# Shaping a minibinder against ribosomal protein uL18

The target is bacterial uL18, a protein of the large ribosomal subunit that associates with 5S rRNA.

Target sequence: MKTSRRESTRRRHSRVRRKVLGTSERPRLAVFRSNQHIYVQLIDDTQHHTLASASTVESDLKADLDTGANCNASAHVGKLIAERSIEKGIKRVVFDRGGNLYHGRVKALADAAREAGLEF

The site is a face of its β-sheet and the adjoining loops, approached by a helical minibinder of 79 residues.

Starting binder: DLYEEIKEREKLIQLVLEALAILEAGAEDEENRAEARRYLEAIQRGMNRYRERFGREFVFPPKIERRFEKILEIVFGNQ

Predicted starting complex, target first:
């Protein structure tokens, strides 16, 4: 009985943390990071569709950025994807940091997206 | 330990080459883009596992890094 309860708790936590999946009602905000740039997509995993995207390689952002590799650039991407998501009527997302630690560029992106109106 | 690190580096490089081959077969094909995105997700997770296992950031050789960036631009850089 005691072992069973602890194992049940571990299984619930493991199941929740194994996959990050988005739906049409709450799409997945997926972050892809390289040395030079950061990219983000809003994905409906049930239909395998990208609903919106943003990145530091876009001409809309290039003119305002010295580099795509810092936290300031990541914050701009976060604001932009939030604006594009909300324009499509989507405010609630599931944040998928892609195995990246929640700090630095990834945190800057997430904070800016929240400040611009996304909920996650 | 060094042998395992070399093998992990080779796996990540191979994933980049395979994703590029998929896109060379037809970058405008939505199914190919979706498949390449799955490779990109696997690459990113593998790079993070590499950091966790070996205590250092994974760095692609320059030629592979440029190809990785090209794949990202193709998959994410247009509609």
């Amino acid at each position: 009985m005691k072992t069973s309860r602890r194992e049940s708790t571990r299984r619930r936590h493991s199941r929740v943390r194994r996959k990050v999946l988005g739906t049409s009602e709450r799409p997945r905000l997926a972050v892809f990071r390289s040395n030079q740039h950061i990219y983000v997509q809003l994905i409906d995993d049930t239909q395998h569709h990208t609903l919106a995207s943003a990145s530091t390689v876009e001409s809309d952002l290039k003119a305002d950025l010295d580099t795509g590799a810092n936290c300031n650039a990541s914050a701009h991407v976060g604001k932009l994807i939030a604006e594009r998501s909300i324009e499509k009527g989507i405010k609630r997302v599931v944040f998928d940091r892609g195995g990246n630690l929640y700090h630095g560029r990834v945190k800057a992106l997430a904070d800016a997206a929240r400040e611009a109106g996304l909920e996650f | 330990d060094l042998y395992e690190e070399i093998k992990e580096r080779e796996k990540l490089i191979q994933l980049v080459l395979e994703a590029l081959a998929i896109l060379e077969a037809g970058a405008e094909d939505e199914e190919n883009r979706a498949e390449a995105r799955r490779y990109l997700e696997a690459i990113q997770r593998g790079m993070n596992r590499y950091r966790e296992r070996f205590g250092r950031e994974f760095v692609f050789p320059p030629k592979i890094e440029r190809r990785f960036e090209k794949i990202l631009e193709i998959v994410f850089g247009n509609q």

Binder helix 2 crosses the sheet, with R37, L40 and E41 against target F32, while binder Q44 and N48 hydrogen-bond to the target backbone. From helix 3, binder L72 and F76 meet target Y39.

Nothing here is measured in a laboratory: every structure and every effect is a computed prediction. Each candidate carries one or more swaps in the incumbent, the best binder so far, and is judged against it.

## The sheet face and its flanking loops

The combination of E41G, Q44H and E69W is predicted to be deleterious. In the incumbent, E41 forms a salt bridge with target R28, Q44 hydrogen-bonds to target N100 and the backbone of target V31 and R33, and E69 bonds to target S34. The candidate cannot be placed reliably, and no single swap can be blamed.

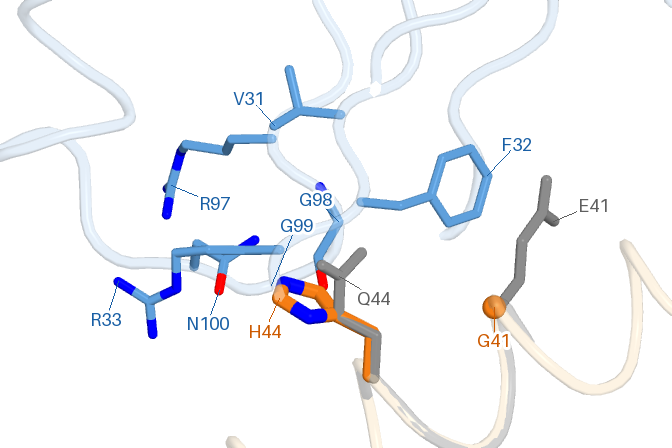
Q44H and E41G overlaid on the earlier pose near target V31, F32 and R33, with old side chains gray, new ones orange and target residues blue. In every panel, a dashed line is a polar contact in that particular model; some don't hold up in repeat predictions, and the text doesn't count them.

N48S is predicted to be neutral, so the incumbent stays. Asparagine bonds to target N100 and the backbone of target G98 and G99, whereas the shorter serine keeps only the contacts with G99. The other bonds appear dispensable.

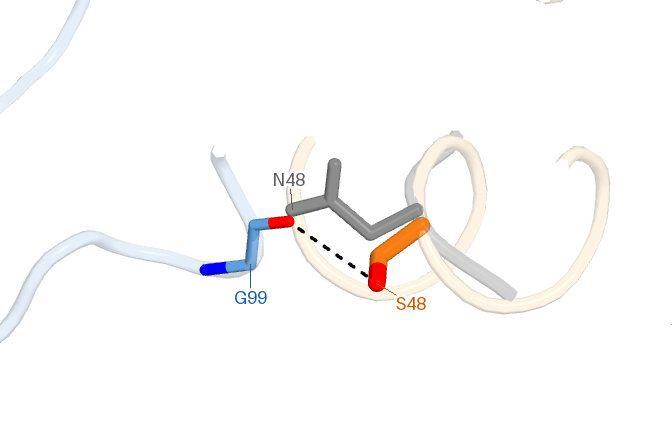
N48S beside target G99, with the old binder superimposed on the new pose.

For Q44E, the predicted effect is negative. No dependable binding arrangement emerges. Glutamine can both donate and accept hydrogen bonds, but glutamate only accepts them and brings a charge, which probably suits the backbone of target V31 and R33 poorly.

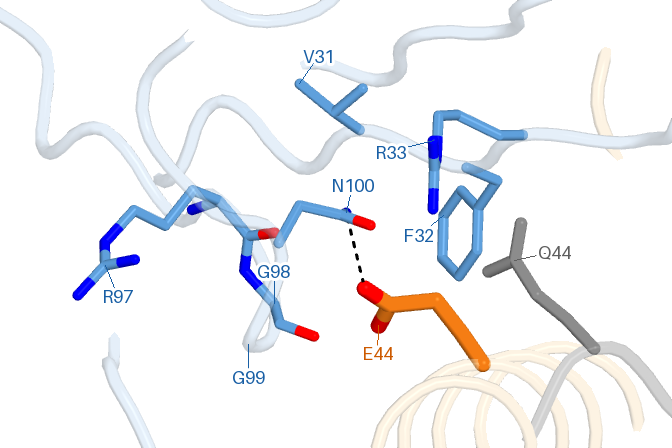
Q44E among target V31, F32, R33 and N100.

Together, R45K, N48Y and E69Y are predicted to be deleterious. Binder R45 only grazes target D96 and G98, but the other two positions hydrogen-bond to target loops. Tyrosines may crowd those loops, although the candidate's uncertain placement leaves the cause open.

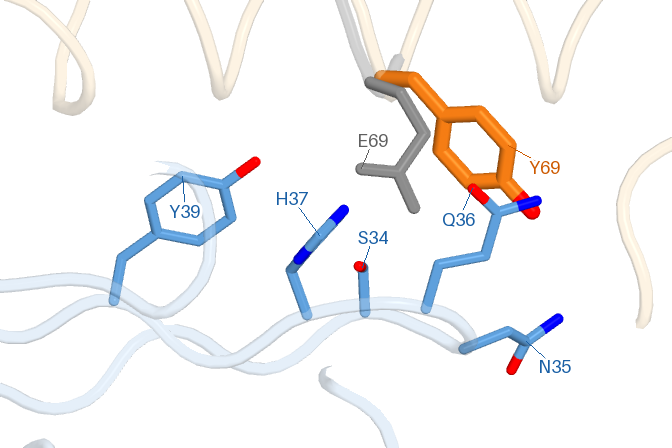
E69Y overlaid on the earlier pose near target S34, N35 and Q36.

Swapping F68N, on helix 3, has a neutral predicted effect and is not retained. The phenylalanine brushes target S34, while asparagine finds no lasting partner. The binder shifts and its E65 gains a hydrogen bond to target N35, perhaps offsetting a small loss.

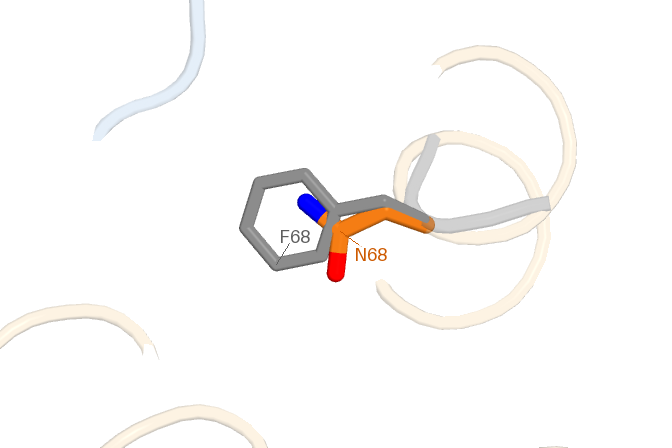
F68N with the old binder superimposed on the new pose and no target residue near enough to draw.

L40K carries a negative predicted effect. Leucine rests against the ring of target F32, and with lysine the complex is no longer well defined. A charged side chain is plausibly costly beside this hydrophobic surface.

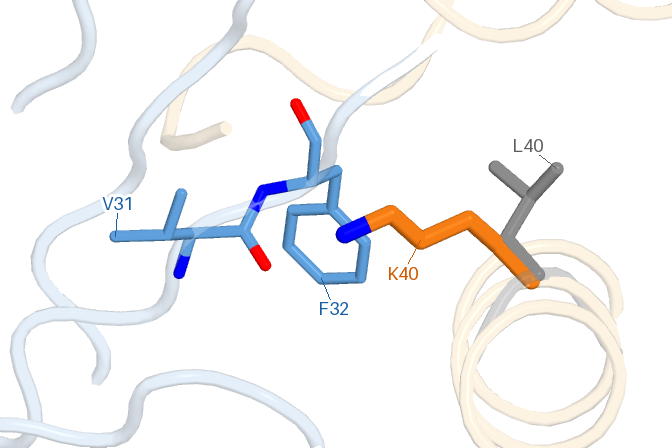
L40K overlaid on the earlier pose beside target V31 and F32.

## Helix 3 and the far end of helix 2

A candidate with F68H, E69V and F76Y is predicted to be deleterious. Valine cannot reproduce the side-chain bond from binder E69 to target S34, and tyrosine adds a hydroxyl where binder F76 nestles among target F32, Y39 and Q41. Either could matter, as could the histidine, but there is no trustworthy structure to distinguish them.

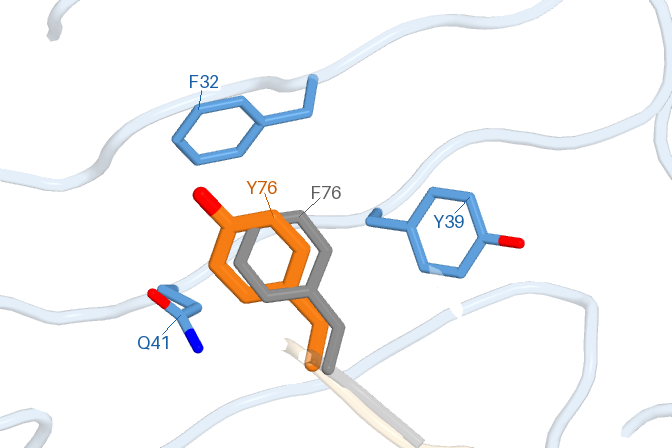
F76Y overlaid on the earlier pose among target F32, Y39 and Q41.

With M47K, N48S and E73R, the predicted effect is positive, and all three enter the incumbent. Binder position 47 has no stable target contact before or after, and S48 now only skims target G99. Binder R73 lies against target V57, which glutamate scarcely reached. Elsewhere, binder E65 engages target N35 and binder F68 settles against target S34. Since N48S alone is neutral, the other swaps probably contribute, but their shares are unknown.

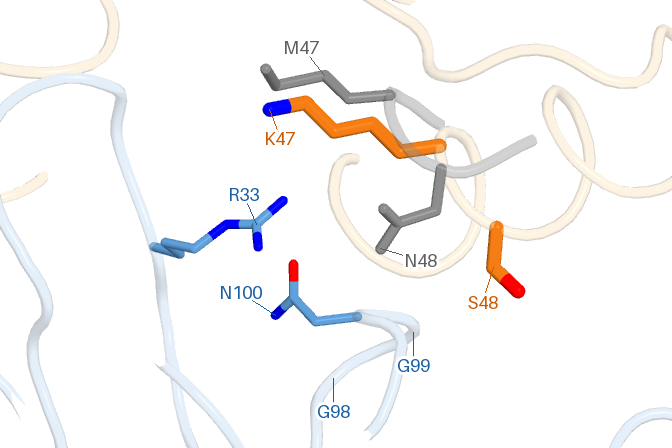
N48S and M47K near target R33, G98, G99 and N100.

R45A, E65D and Q79L are jointly predicted to be deleterious. Aspartate preserves the contacts of binder position 65 with target N35. Only glancing contacts disappear, from binder R45 to target G98 and from binder Q79 to target Q41 and T50, so the contacts do little to explain the result.

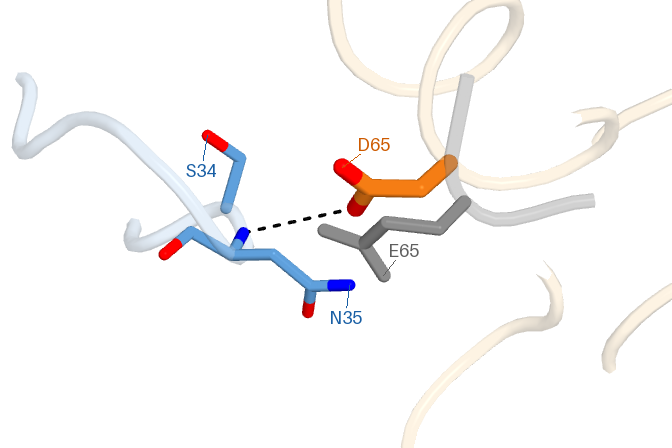
E65D beside target S34 and N35.

The predicted effect of R49A is strongly negative. Binder R49 has no persistent target partner, yet without it the binder has no convincing placement. The contacts offer no explanation, and they evidently cannot identify every residue that matters.

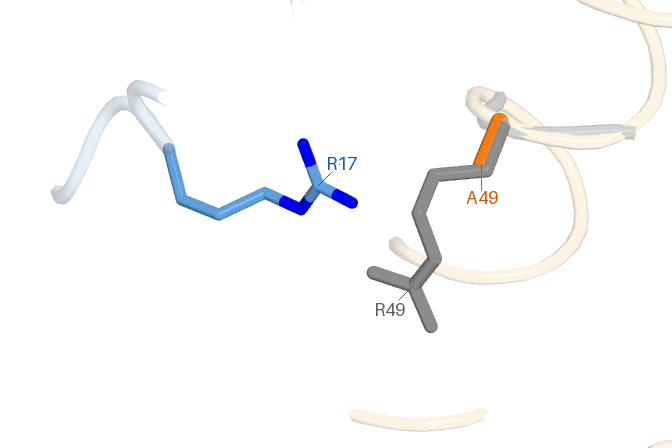
R49A overlaid on the earlier pose near target R17.

Combining L72E, R73E and F76Y is predicted to be strongly deleterious. It puts a charge where binder L72 meets target Y39, removes the arginine lying on target V57, and makes the ring at binder position 76 more polar. Disrupted hydrophobic packing is a reasonable inference, though the geometry is unresolved. Both candidates containing F76Y fare poorly, but neither isolates it.

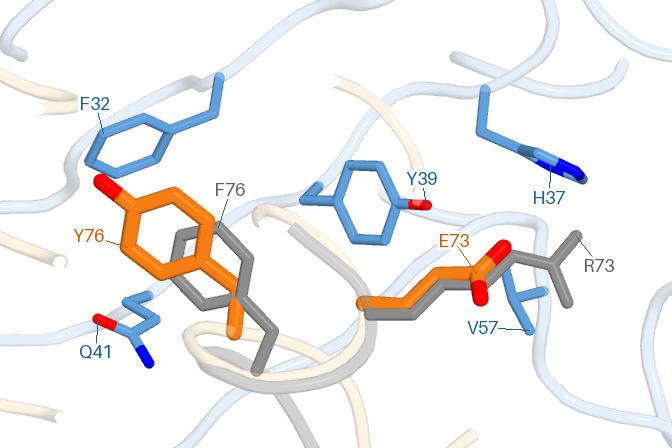
F76Y and R73E overlaid on the earlier pose near target F32, Y39, Q41 and V57.

## The glycine-containing loop and the aromatic patch

R51T is predicted to be strongly beneficial and joins the incumbent. Arginine leans on target L101, whereas the compact threonine hydrogen-bonds to the backbone of target G99. Glycine leaves its backbone accessible, which may favor a short polar partner.

The binder also moves. Its E57 gains a salt bridge with target R33, and its R45 meets target K19 despite their like charges. Binder E41 leaves target F32, and binder Q44 loses its bonds to target R33 and N100. The benefit may therefore reflect the whole repositioning.

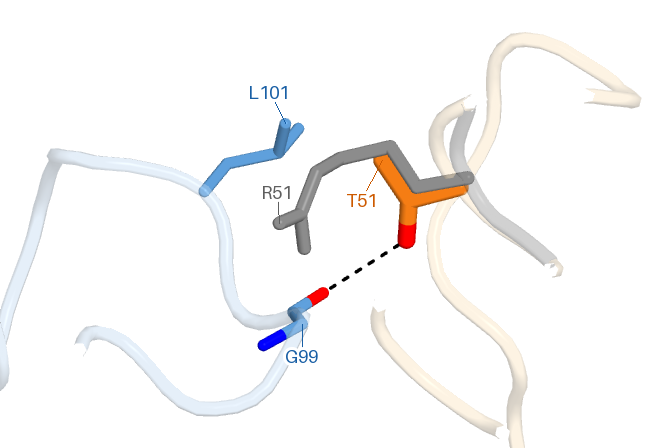
R51T near target G99 and L101, with the old binder superimposed on the new pose.

For E41R, Q44H and R53D, the prediction is neutral, and the incumbent stands. Binder position 41 loses its salt bridge with target R28, while D53 turns a like-charge encounter with target R17 into a salt bridge. Binder H44 keeps the backbone bond to target V31 and the packing against target F32 and G98, so histidine is tolerable in this setting. Gains and losses may cancel.

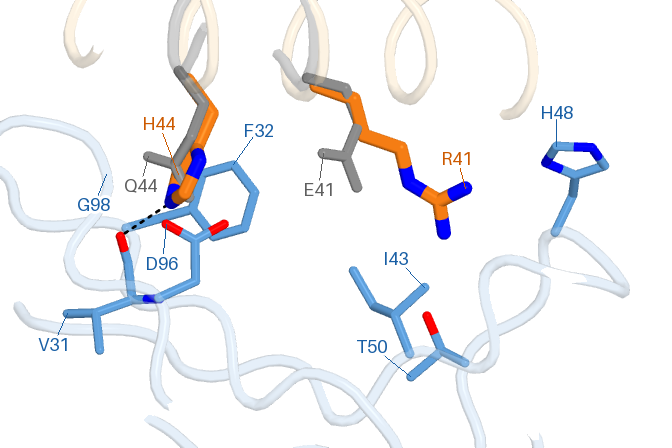
Q44H and E41R near target V31, F32, I43 and D96.

L40M, R53E and L72I have a strongly negative predicted effect. Methionine still touches target F32, and isoleucine retains target F32 and Y39 but loses S34. Binder E53 removes the like-charge pairing with target R17 without forming a bridge. The binder shifts, losing the links from its T51 to target G99 and its E57 to target R33, which may outweigh new backbone bonds from binder Q44.

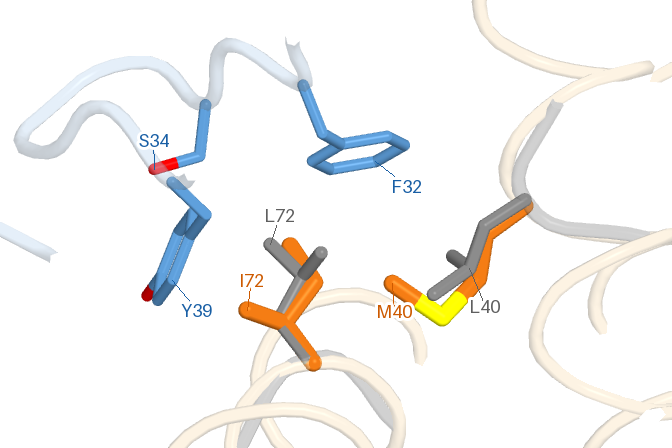
L72I and L40M near target F32, S34 and Y39, with the old binder superimposed on the new pose.

G77P, at the end of helix 3, is predicted to be strongly deleterious. Glycine lightly touches target Y39 and V57, while proline's backbone bonds to target S53. Proline fits helices poorly, which may drive the accompanying shift. Binder T51 again loses target G99, and binder E57 and E69 lose contacts with target L101 and Q36, respectively.

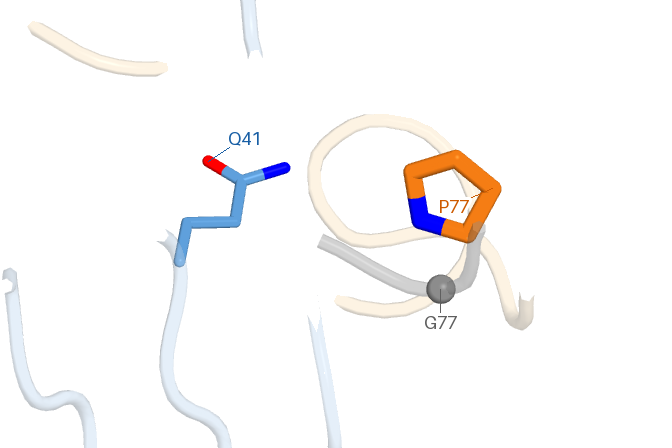
G77P near target Q41, with the old binder superimposed on the new pose.

E41L has a positive predicted effect and is carried forward. It trades a salt bridge with target R28 for hydrophobic contact with target F32, which binder L40 relinquishes. Binder Q44 gains bonds to target R28 and D96, and binder R45 to the backbone of target V20. Leucine seems to suit the aromatic surface while its neighbors satisfy the polar groups.

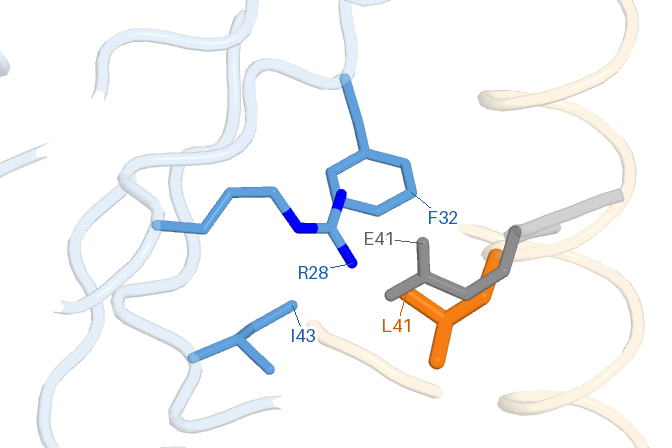
E41L beside target R28, F32 and I43.

## The assembled interface

The best design carries E41L, M47K, N48S, R51T and E73R. It is predicted to be a large improvement on the start, with a confidently modelled interface.

Final binder: DLYEEIKEREKLIQLVLEALAILEAGAEDEENRAEARRYLLAIQRGKSRYTERFGREFVFPPKIERRFEKILRIVFGNQ

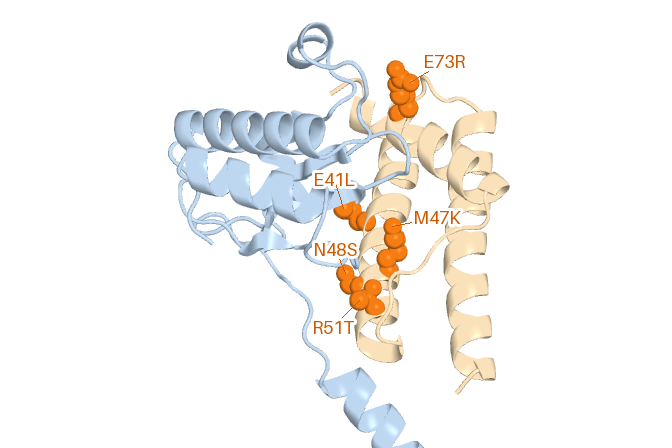
The final complex, with the target pale blue, the binder pale orange and side chains that differ from the start as orange spheres.

The predictions favor a hydrophobic center, with binder L41, L72 and F76 covering target F32 and the latter two also meeting target Y39. Beside it, they favor an uncharged hydrogen-bond donor at binder position 44 for the backbone of target V31, and a short polar residue at 51 for target G99. Serine suffices at binder position 48.

Around the rim, the favored design pairs binder E57 with target R33 and binder R45 with target D45 and D96. Binder E65 and E69 hold the target loop from S34 to Q36, binder R37 bonds to target T50, and binder R73 covers target V57.

In the binder, the predictions favor keeping R49 and avoiding lysine at 40, glutamate at 44 and proline at 77. More tentatively, because these swaps come only in combinations, they disfavor bulky aromatics at 48 and 69, a charge at 72 and tyrosine at 76.